# Tuning a minibinder against a LysR substrate-binding domain

The target is a LysR substrate-binding domain-containing protein from Pelagibacterium.

Target sequence: MQPLPWTNFAPPFSRVRPIDFGAERFDAMIYFGEGNAPDADHLKVFDEQLTACIAPALLAARPIAEPDDLAGQQLFQLETRPHAWAAWFAGQGAQAPAISGMMFDQFAPMVEAAIAGLGIALLPHYLAETEISNGRLTPILRPAVAGTGAYWLAWPRMRGSYRPLMAFREWLERECGSQADDT

Starting binder: EVEVAPGIYLVPDEDYDDPNVAFIRFDEDEDEDNSEGFSELFRLVMVLLIVYGYERVFLRLKIKQ

Predicted structure:
Amino acid sequence: MQPLPWTNFAPPFSRVRPIDFGAERFDAMIYFGEGNAPDADHLKVFDEQLTACIAPALLAARPIAEPDDLAGQQLFQLETRPHAWAAWFAGQGAQAPAISGMMFDQFAPMVEAAIAGLGIALLPHYLAETEISNGRLTPILRPAVAGTGAYWLAWPRMRGSYRPLMAFREWLERECGSQADDT
Amino acid sequence: EVEVAPGIYLVPDEDYDDPNVAFIRFDEDEDEDNSEGFSELFRLVMVLLIVYGYERVFLRLKIKQ
């Protein structure tokens, strides 16, 4: 039996089988991607913004003043964000070089490797802010540029009146208005 | 299934191992006036999706209380 169209939605970069809200025991999902799940309603939590970060000692040893200075350097990659560096370079007004570097499946070990001076990490900006504020990392070039997606709350359109979900959506709208919006 | 606050659950999908997605379930008799529970759910989900996998989640929630 074919699932409903919205149950065939698959987030980018991690596809095993379609999501089936009707067969699963959940009311909603929060995910990174595009807000385009079929037959679902969405609330954008916030857009991803990217900041390239380097340990200060590594920057002192290998100064970076232009995007071309990253060519040939260890540019850390995240499995779930294969296009992130291309997006970041576009935000610099430049073309991405061939991206070479260690592959990570999570941001946390990537951050630790960057702090240790093993390469340059491309991080969500709010995660980057923490390490920048404590001095363990420093931003290079233009920070907080547009990433490849956003974080979304999604739910089946037919379940939109389920009271606990409505209460959570209303709470989230209030909280995200204070966190996700700089204007 | 993990209860992150009274009546609020994160739901694992055994066939769908994607660090970019968190599935949520609410008990139908959940108290609508549960902003503290919603805050704990949101912080956990953001840590899972954004910062780190499952092994660091519990410690970060205690610190960010």

All structures and binding effects described here are computed, not measured.

## The paired strand and the helix face

If we change the binder's V to I at position 21 and S to E at position 35, do we lose affinity? V21, on a strand, rests against target M29 and Y31, while S35, in the main helix, grazes target W171.

No, we are predicted to gain it. The binder shifts, I21 keeps the same partners, and E35 lies against target W171 and forms a salt bridge with R174. That charge pair may help, though neither mutation is tested alone. Both enter the parent sequence, on which trials build.

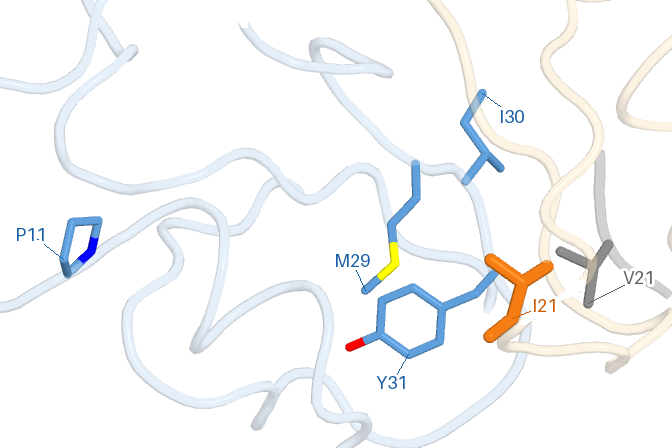
V to I at position 21 (old side chain gray, new orange), with target P11, M29, I30 and Y31 in blue. These views use one predicted model apiece and draw its polar contacts as dashes; the text goes by what most predictions agree on, which may be fewer bonds.

Are Y to H at position 16 and V to P at position 45 worth making? Binder Y16, in a loop, has no stable partner, and V45, mid-helix, touches target I30.

Probably not; binding is predicted to fall sharply. No reliable placement of the binder emerges, plausibly because proline breaks the helix's backbone hydrogen bonding. As after any predicted loss, both mutations are dropped.

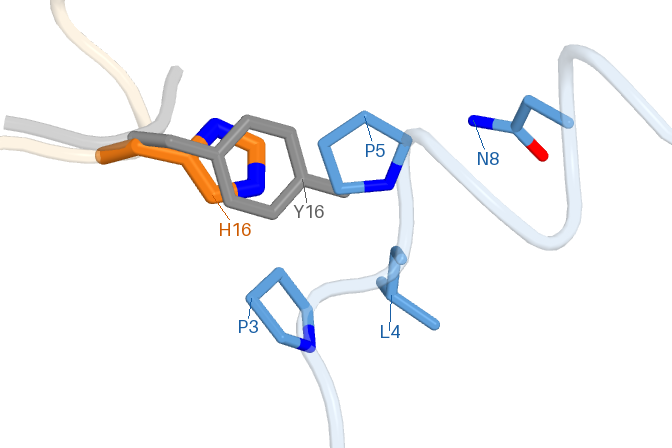
Y to H at position 16, overlaid on the earlier pose, with target P3, L4, P5 and N8.

Do I to V at position 21 and F to L at position 42 improve affinity? Binder I21 touches target M29 and Y31; helix residue F42 nestles among target V45, Y126, W171, L172 and C176.

No, predicted affinity drops. V21 keeps both partners, but L42 reaches only W171, suggesting that leucine underfills this pocket.

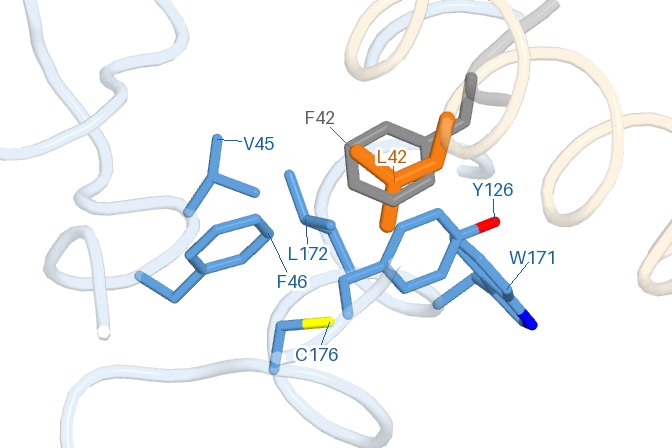
F to L at position 42, with target V45, F46, Y126, W171, L172 and C176.

## The connecting loop and the segments it joins

Could E to W at position 30 and Y to D at position 54 weaken the interaction? Binder E30, in the loop between strand and helix, touches target P164. Binder Y54, at the helix end, contacts target E48, L50, L78, R81, F107 and P124, and hydrogen-bonds to E48 and, through backbone, T80.

Yes, they likely weaken it. W30 adds target R163 and A167, but D54 only brushes target Q106. Losing the well-surrounded ring probably outweighs anything the loop gains.

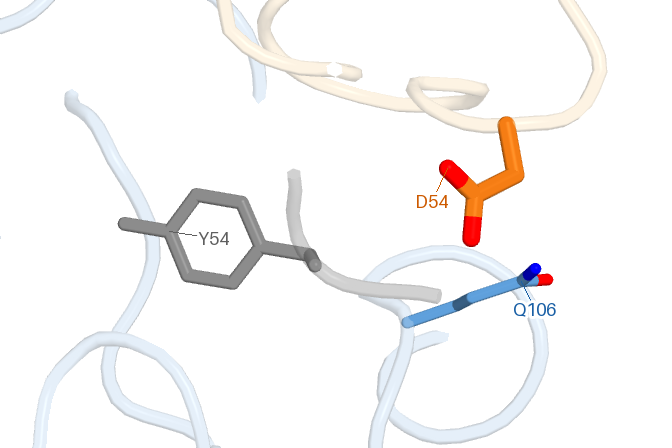
Y to D at position 54, the old binder overlaid on the new pose, with target Q106.

If we change E to Q at position 32 and Y to F at position 54, do we lose affinity? Binder loop residue E32 skims target R163 and A167, and Y54 fills its site beside target E48.

Yes, computed affinity falls. Q32 settles against target R163 and P164, but F54 holds no lasting contact. Phenylalanine lacks only tyrosine's hydroxyl, so that group may anchor the ring.

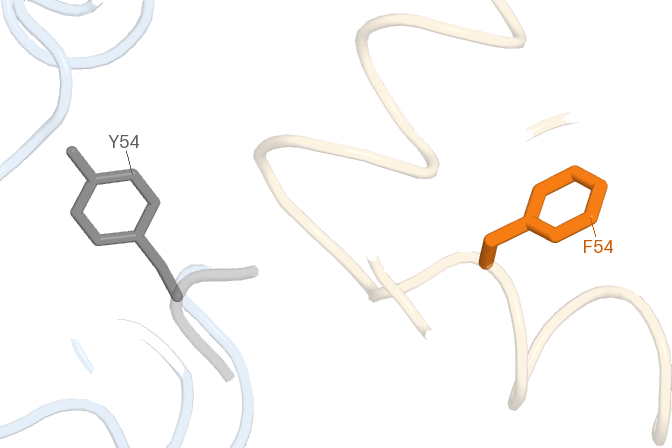
Y to F at position 54, the old binder overlaid on the new pose, with no target residue near enough to draw.

Is it worth changing A to R at position 22 and E to D at position 30? Binder A22 pairs its strand backbone with target I30, and E30 touches target P164.

Probably not; weaker binding is predicted. R22 keeps the pairing and adds nothing, while D30 loses P164, perhaps because it has less nonpolar surface to offer.

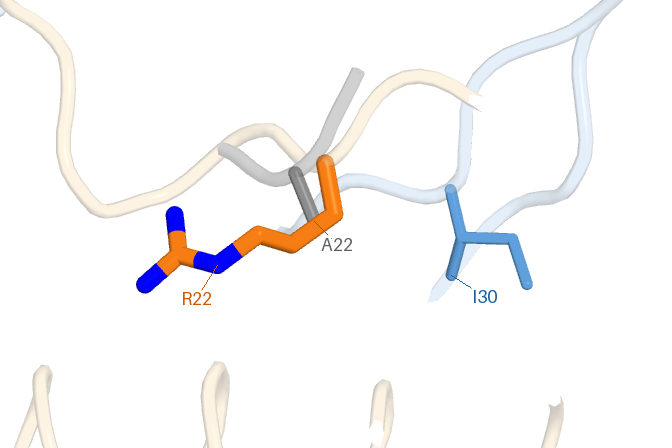
A to R at position 22, with target I30.

Would E to Q at position 28 and L to F at position 41 improve affinity? Binder loop residue E28 leans on target Y162 and makes a backbone hydrogen bond to it; helix residue L41 meets target F168.

No, modelled affinity drops. Q28 retains only the hydrogen bond, and F41 still meets F168. The binder shifts and its V45 leaves target I30, possibly to accommodate the bulkier ring.

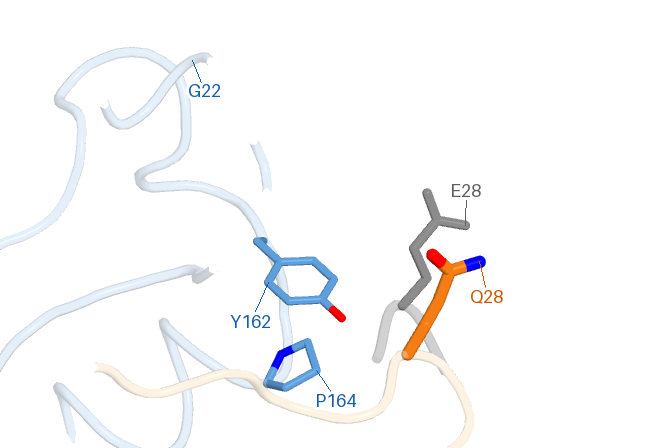
E to Q at position 28, with target G22, Y162 and P164.

Could E to K at position 32 and F to Y at position 38 weaken the interaction? Binder E32 skims target R163 and A167, and helix residue F38 sits against target A167, F168 and W171.

Yes, weakening is expected. Y38 keeps those neighbours, and K32 grazes only A167. Lysine may be repelled by target R163, and the added hydroxyl may suit the nonpolar patch poorly.

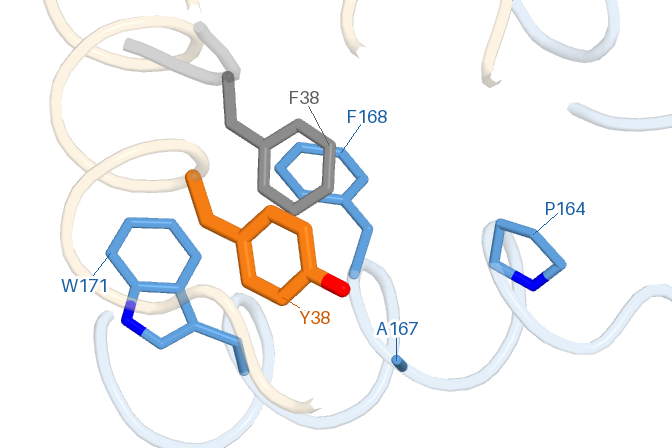
F to Y at position 38, with target P164, A167, F168 and W171.

## The helix tip, helix flank and strand

If we change Y to P at position 54 and E to R at position 55, do we lose affinity? Binder Y54 occupies its site by target E48. Just past the helix, E55 contacts target Q106 and F107 and hydrogen-bonds to the F107 backbone.

Yes, predicted affinity falls steeply. The binder shifts, P54 touches only target T80, and R55 scarcely reaches Q106. New contacts with target A108 apparently cannot replace two adjacent anchors.

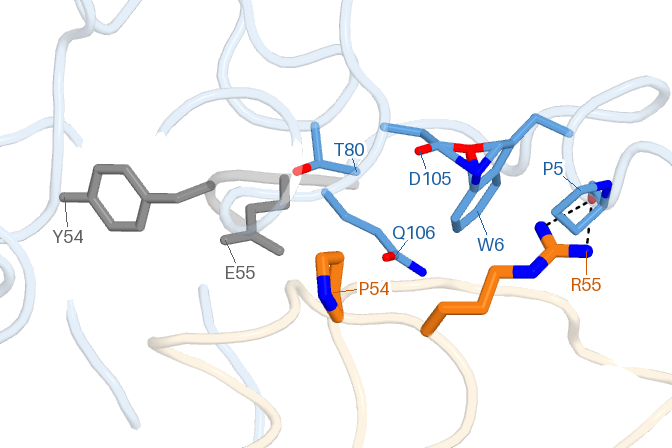
Y to P at position 54 and E to R at position 55, the old binder overlaid on the new pose, with target P5, W6, T80, D105 and Q106.

Are N to M at position 20 and E to V at position 55 worthwhile? Binder N20, just before the strand, pairs backbones with target F32, while E55 holds target Q106 and F107.

Probably not; binding is predicted to fall. M20 keeps the pairing and also rests against F32, but V55 merely brushes target T80, D105 and Q106. Valine's side chain cannot hydrogen-bond, which may explain the loss.

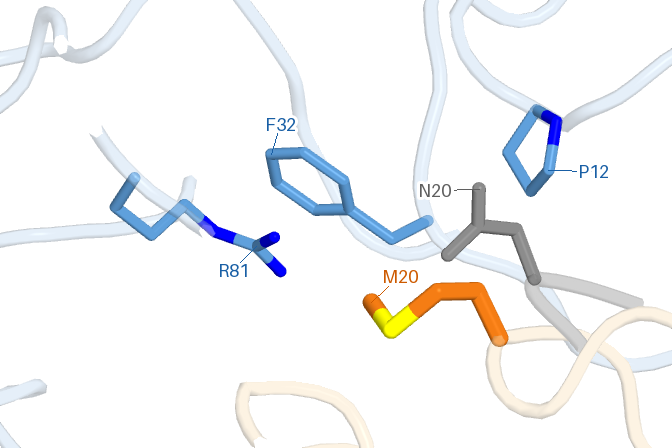
N to M at position 20, with target P12, F32 and R81.

Can A to L at position 22 and F to Y at position 38 improve affinity? Binder A22 pairs with target I30, and F38 meets target A167, F168 and W171.

No, computed affinity drops. Both positions keep their contacts, leaving no clear local explanation. Y38 has now appeared in two predicted losses, though never alone.

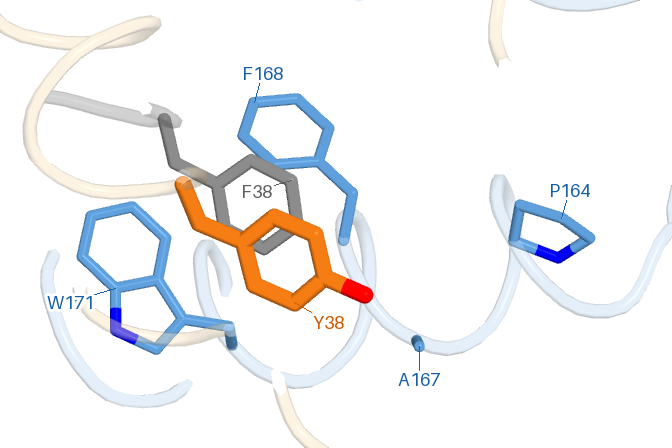
F to Y at position 38, with target P164, A167, F168 and W171.

Could I to L at position 24 and R to K at position 43 weaken the interaction? Binder strand residue I24 pairs backbones with target D27 and A28 and touches I30; helix residue R43 grazes target Y126.

Yes, they are predicted to. L24 keeps its contacts and also nestles against A28, while K43 has no stable partner. Farther away, binder M46 loses target Y126 and binder Y54 loses target E48, so the cost may be indirect.

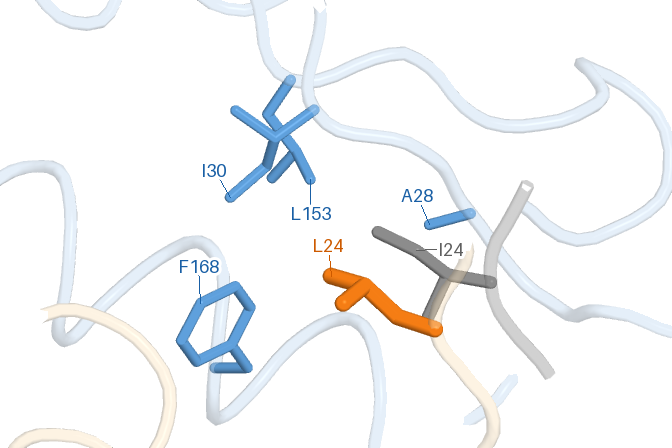
I to L at position 24, with target A28, I30, L153 and F168.

If we change R to L at position 43 and E to Y at position 55, do we lose affinity? Binder R43 lightly touches target Y126, and E55 holds target Q106 and F107.

Yes, modelled affinity falls. Neither new residue finds a lasting partner, and the binder shifts. Losing the hydrogen bond to F107 plausibly contributes.

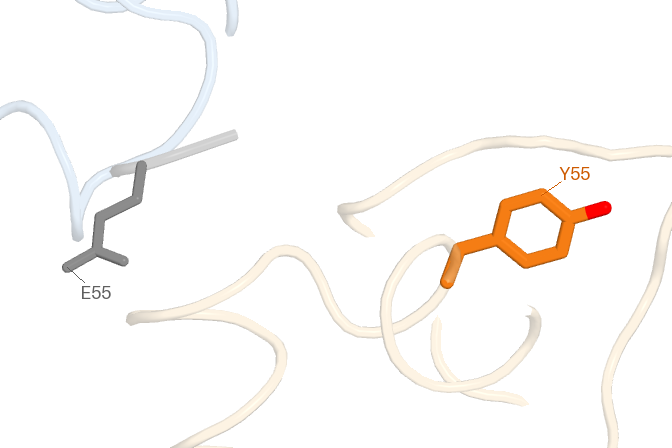
E to Y at position 55, the old binder overlaid on the new pose, with no target residue near enough to draw.

## The outer loops and the helix

Is it worth changing E to Y at position 28 and L to F at position 49? Binder E28 engages target Y162, and helix residue L49 touches target I30.

Probably not; a loss of binding is predicted. Y28 trades Y162 for target P164, F49 makes no stable contact, and the binder moves. The rings may be too bulky for the original fit.

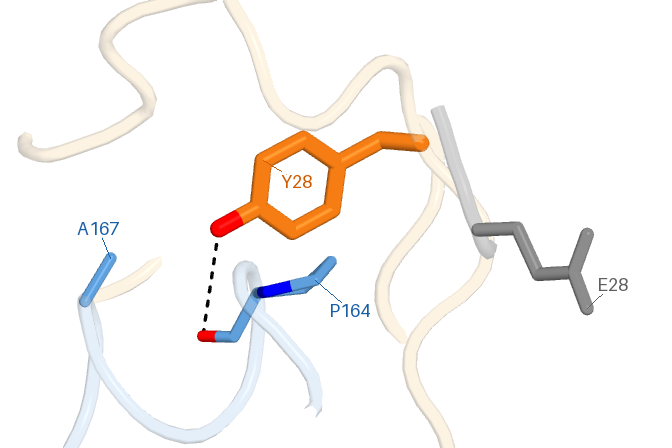
E to Y at position 28, the old binder overlaid on the new pose, with target P164 and A167.

Do D to W at position 13 and F to I at position 42 improve affinity? Binder loop residue D13 grazes target F26, and F42 fills the pocket beside target W171.

No, predicted affinity drops. W13 meets target E24. I42 touches target F168, W171 and L172 but misses V45, Y126 and C176, again suggesting that the pocket needs phenylalanine's reach.

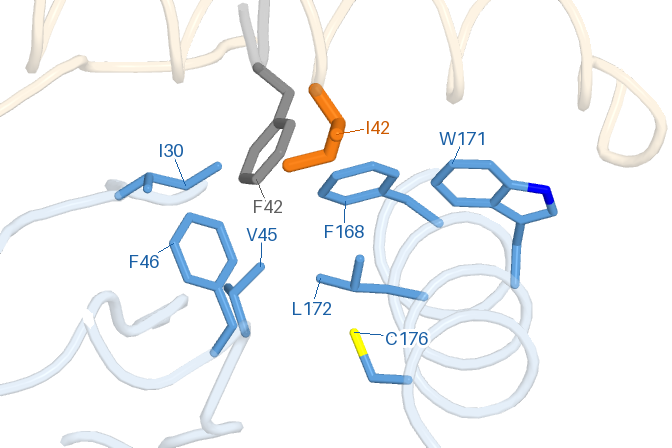
F to I at position 42, with target I30, V45, F46, F168, W171, L172 and C176.

Could D to E at position 31 and E to H at position 55 weaken the interaction? Binder loop residue D31 has no regular partner, while E55 holds target Q106 and F107.

Yes, a weaker interaction is expected. E31 stays free and H55 preserves the contacts, hydrogen bond included, so these positions do not explain the result. Elsewhere, binder M46 and Y54 lose some packing.

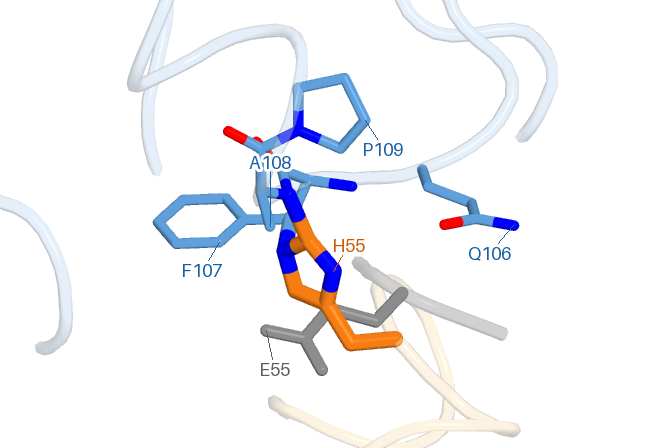
E to H at position 55, the old binder overlaid on the new pose, with target Q106, F107, A108 and P109.

If we change E to V at position 30 and Y to N at position 52, do we lose affinity? Binder E30 touches target P164, and Y52, late in the helix, has no stable partner.

No, we are predicted to gain it, and both mutations join the parent sequence. V30 still touches P164, N52 stays free, and binder I24 moves its packing from target I30 to A28 and F168. Valine may better suit the nonpolar proline ring, but the credit cannot be divided between the mutations.

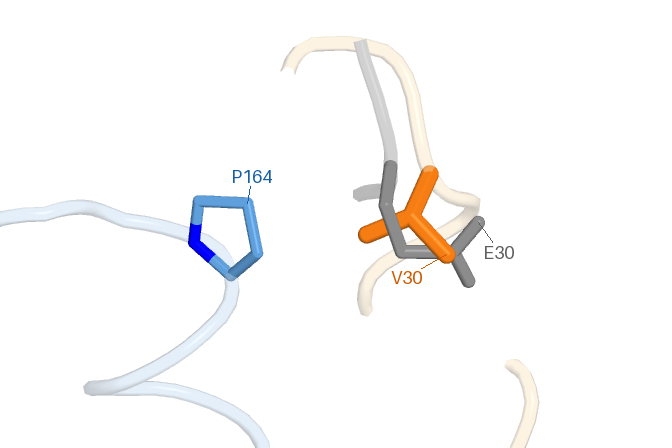
E to V at position 30, with target P164.

## The whole interface

The best design carries V to I at position 21, E to V at position 30, S to E at position 35 and Y to N at position 52. It is predicted to bind far better than the starting binder.

Final binder: EVEVAPGIYLVPDEDYDDPNIAFIRFDEDVDEDNEEGFSELFRLVMVLLIVNGYERVFLRLKIKQ

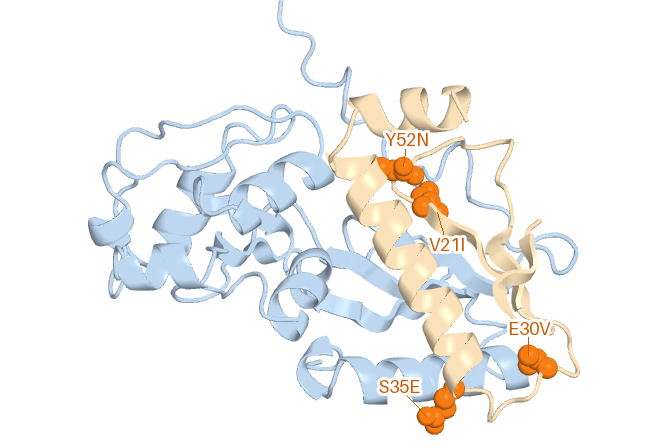
The final complex, with the target pale blue, the binder pale orange and the mutated side chains as orange spheres.

The predictions favor a binder whose positions 20, 22 and 24 pair backbones with target F32, I30, A28 and D27, with nonpolar side chains at 21, 23 and 26 alongside. They also favor a hydrophobic helix face: phenylalanines at 38 and 42 around target W171, supported by binder L41, V45, M46, L49 and I50.

At the edges, they favor tyrosine at 54 beside target E48 and glutamate at 55 against target F107. Glutamate at 35 near target R174 and valine at 30 on target P164 also look useful, though each arrives with a second mutation.

The predictions argue against proline in the helix, smaller side chains at 42, and replacing Y54 or E55. More tentatively, they disfavor rings at 41 or 49 and a hydroxyl at 38. Since every trial pairs two mutations, each single-position preference remains an inference.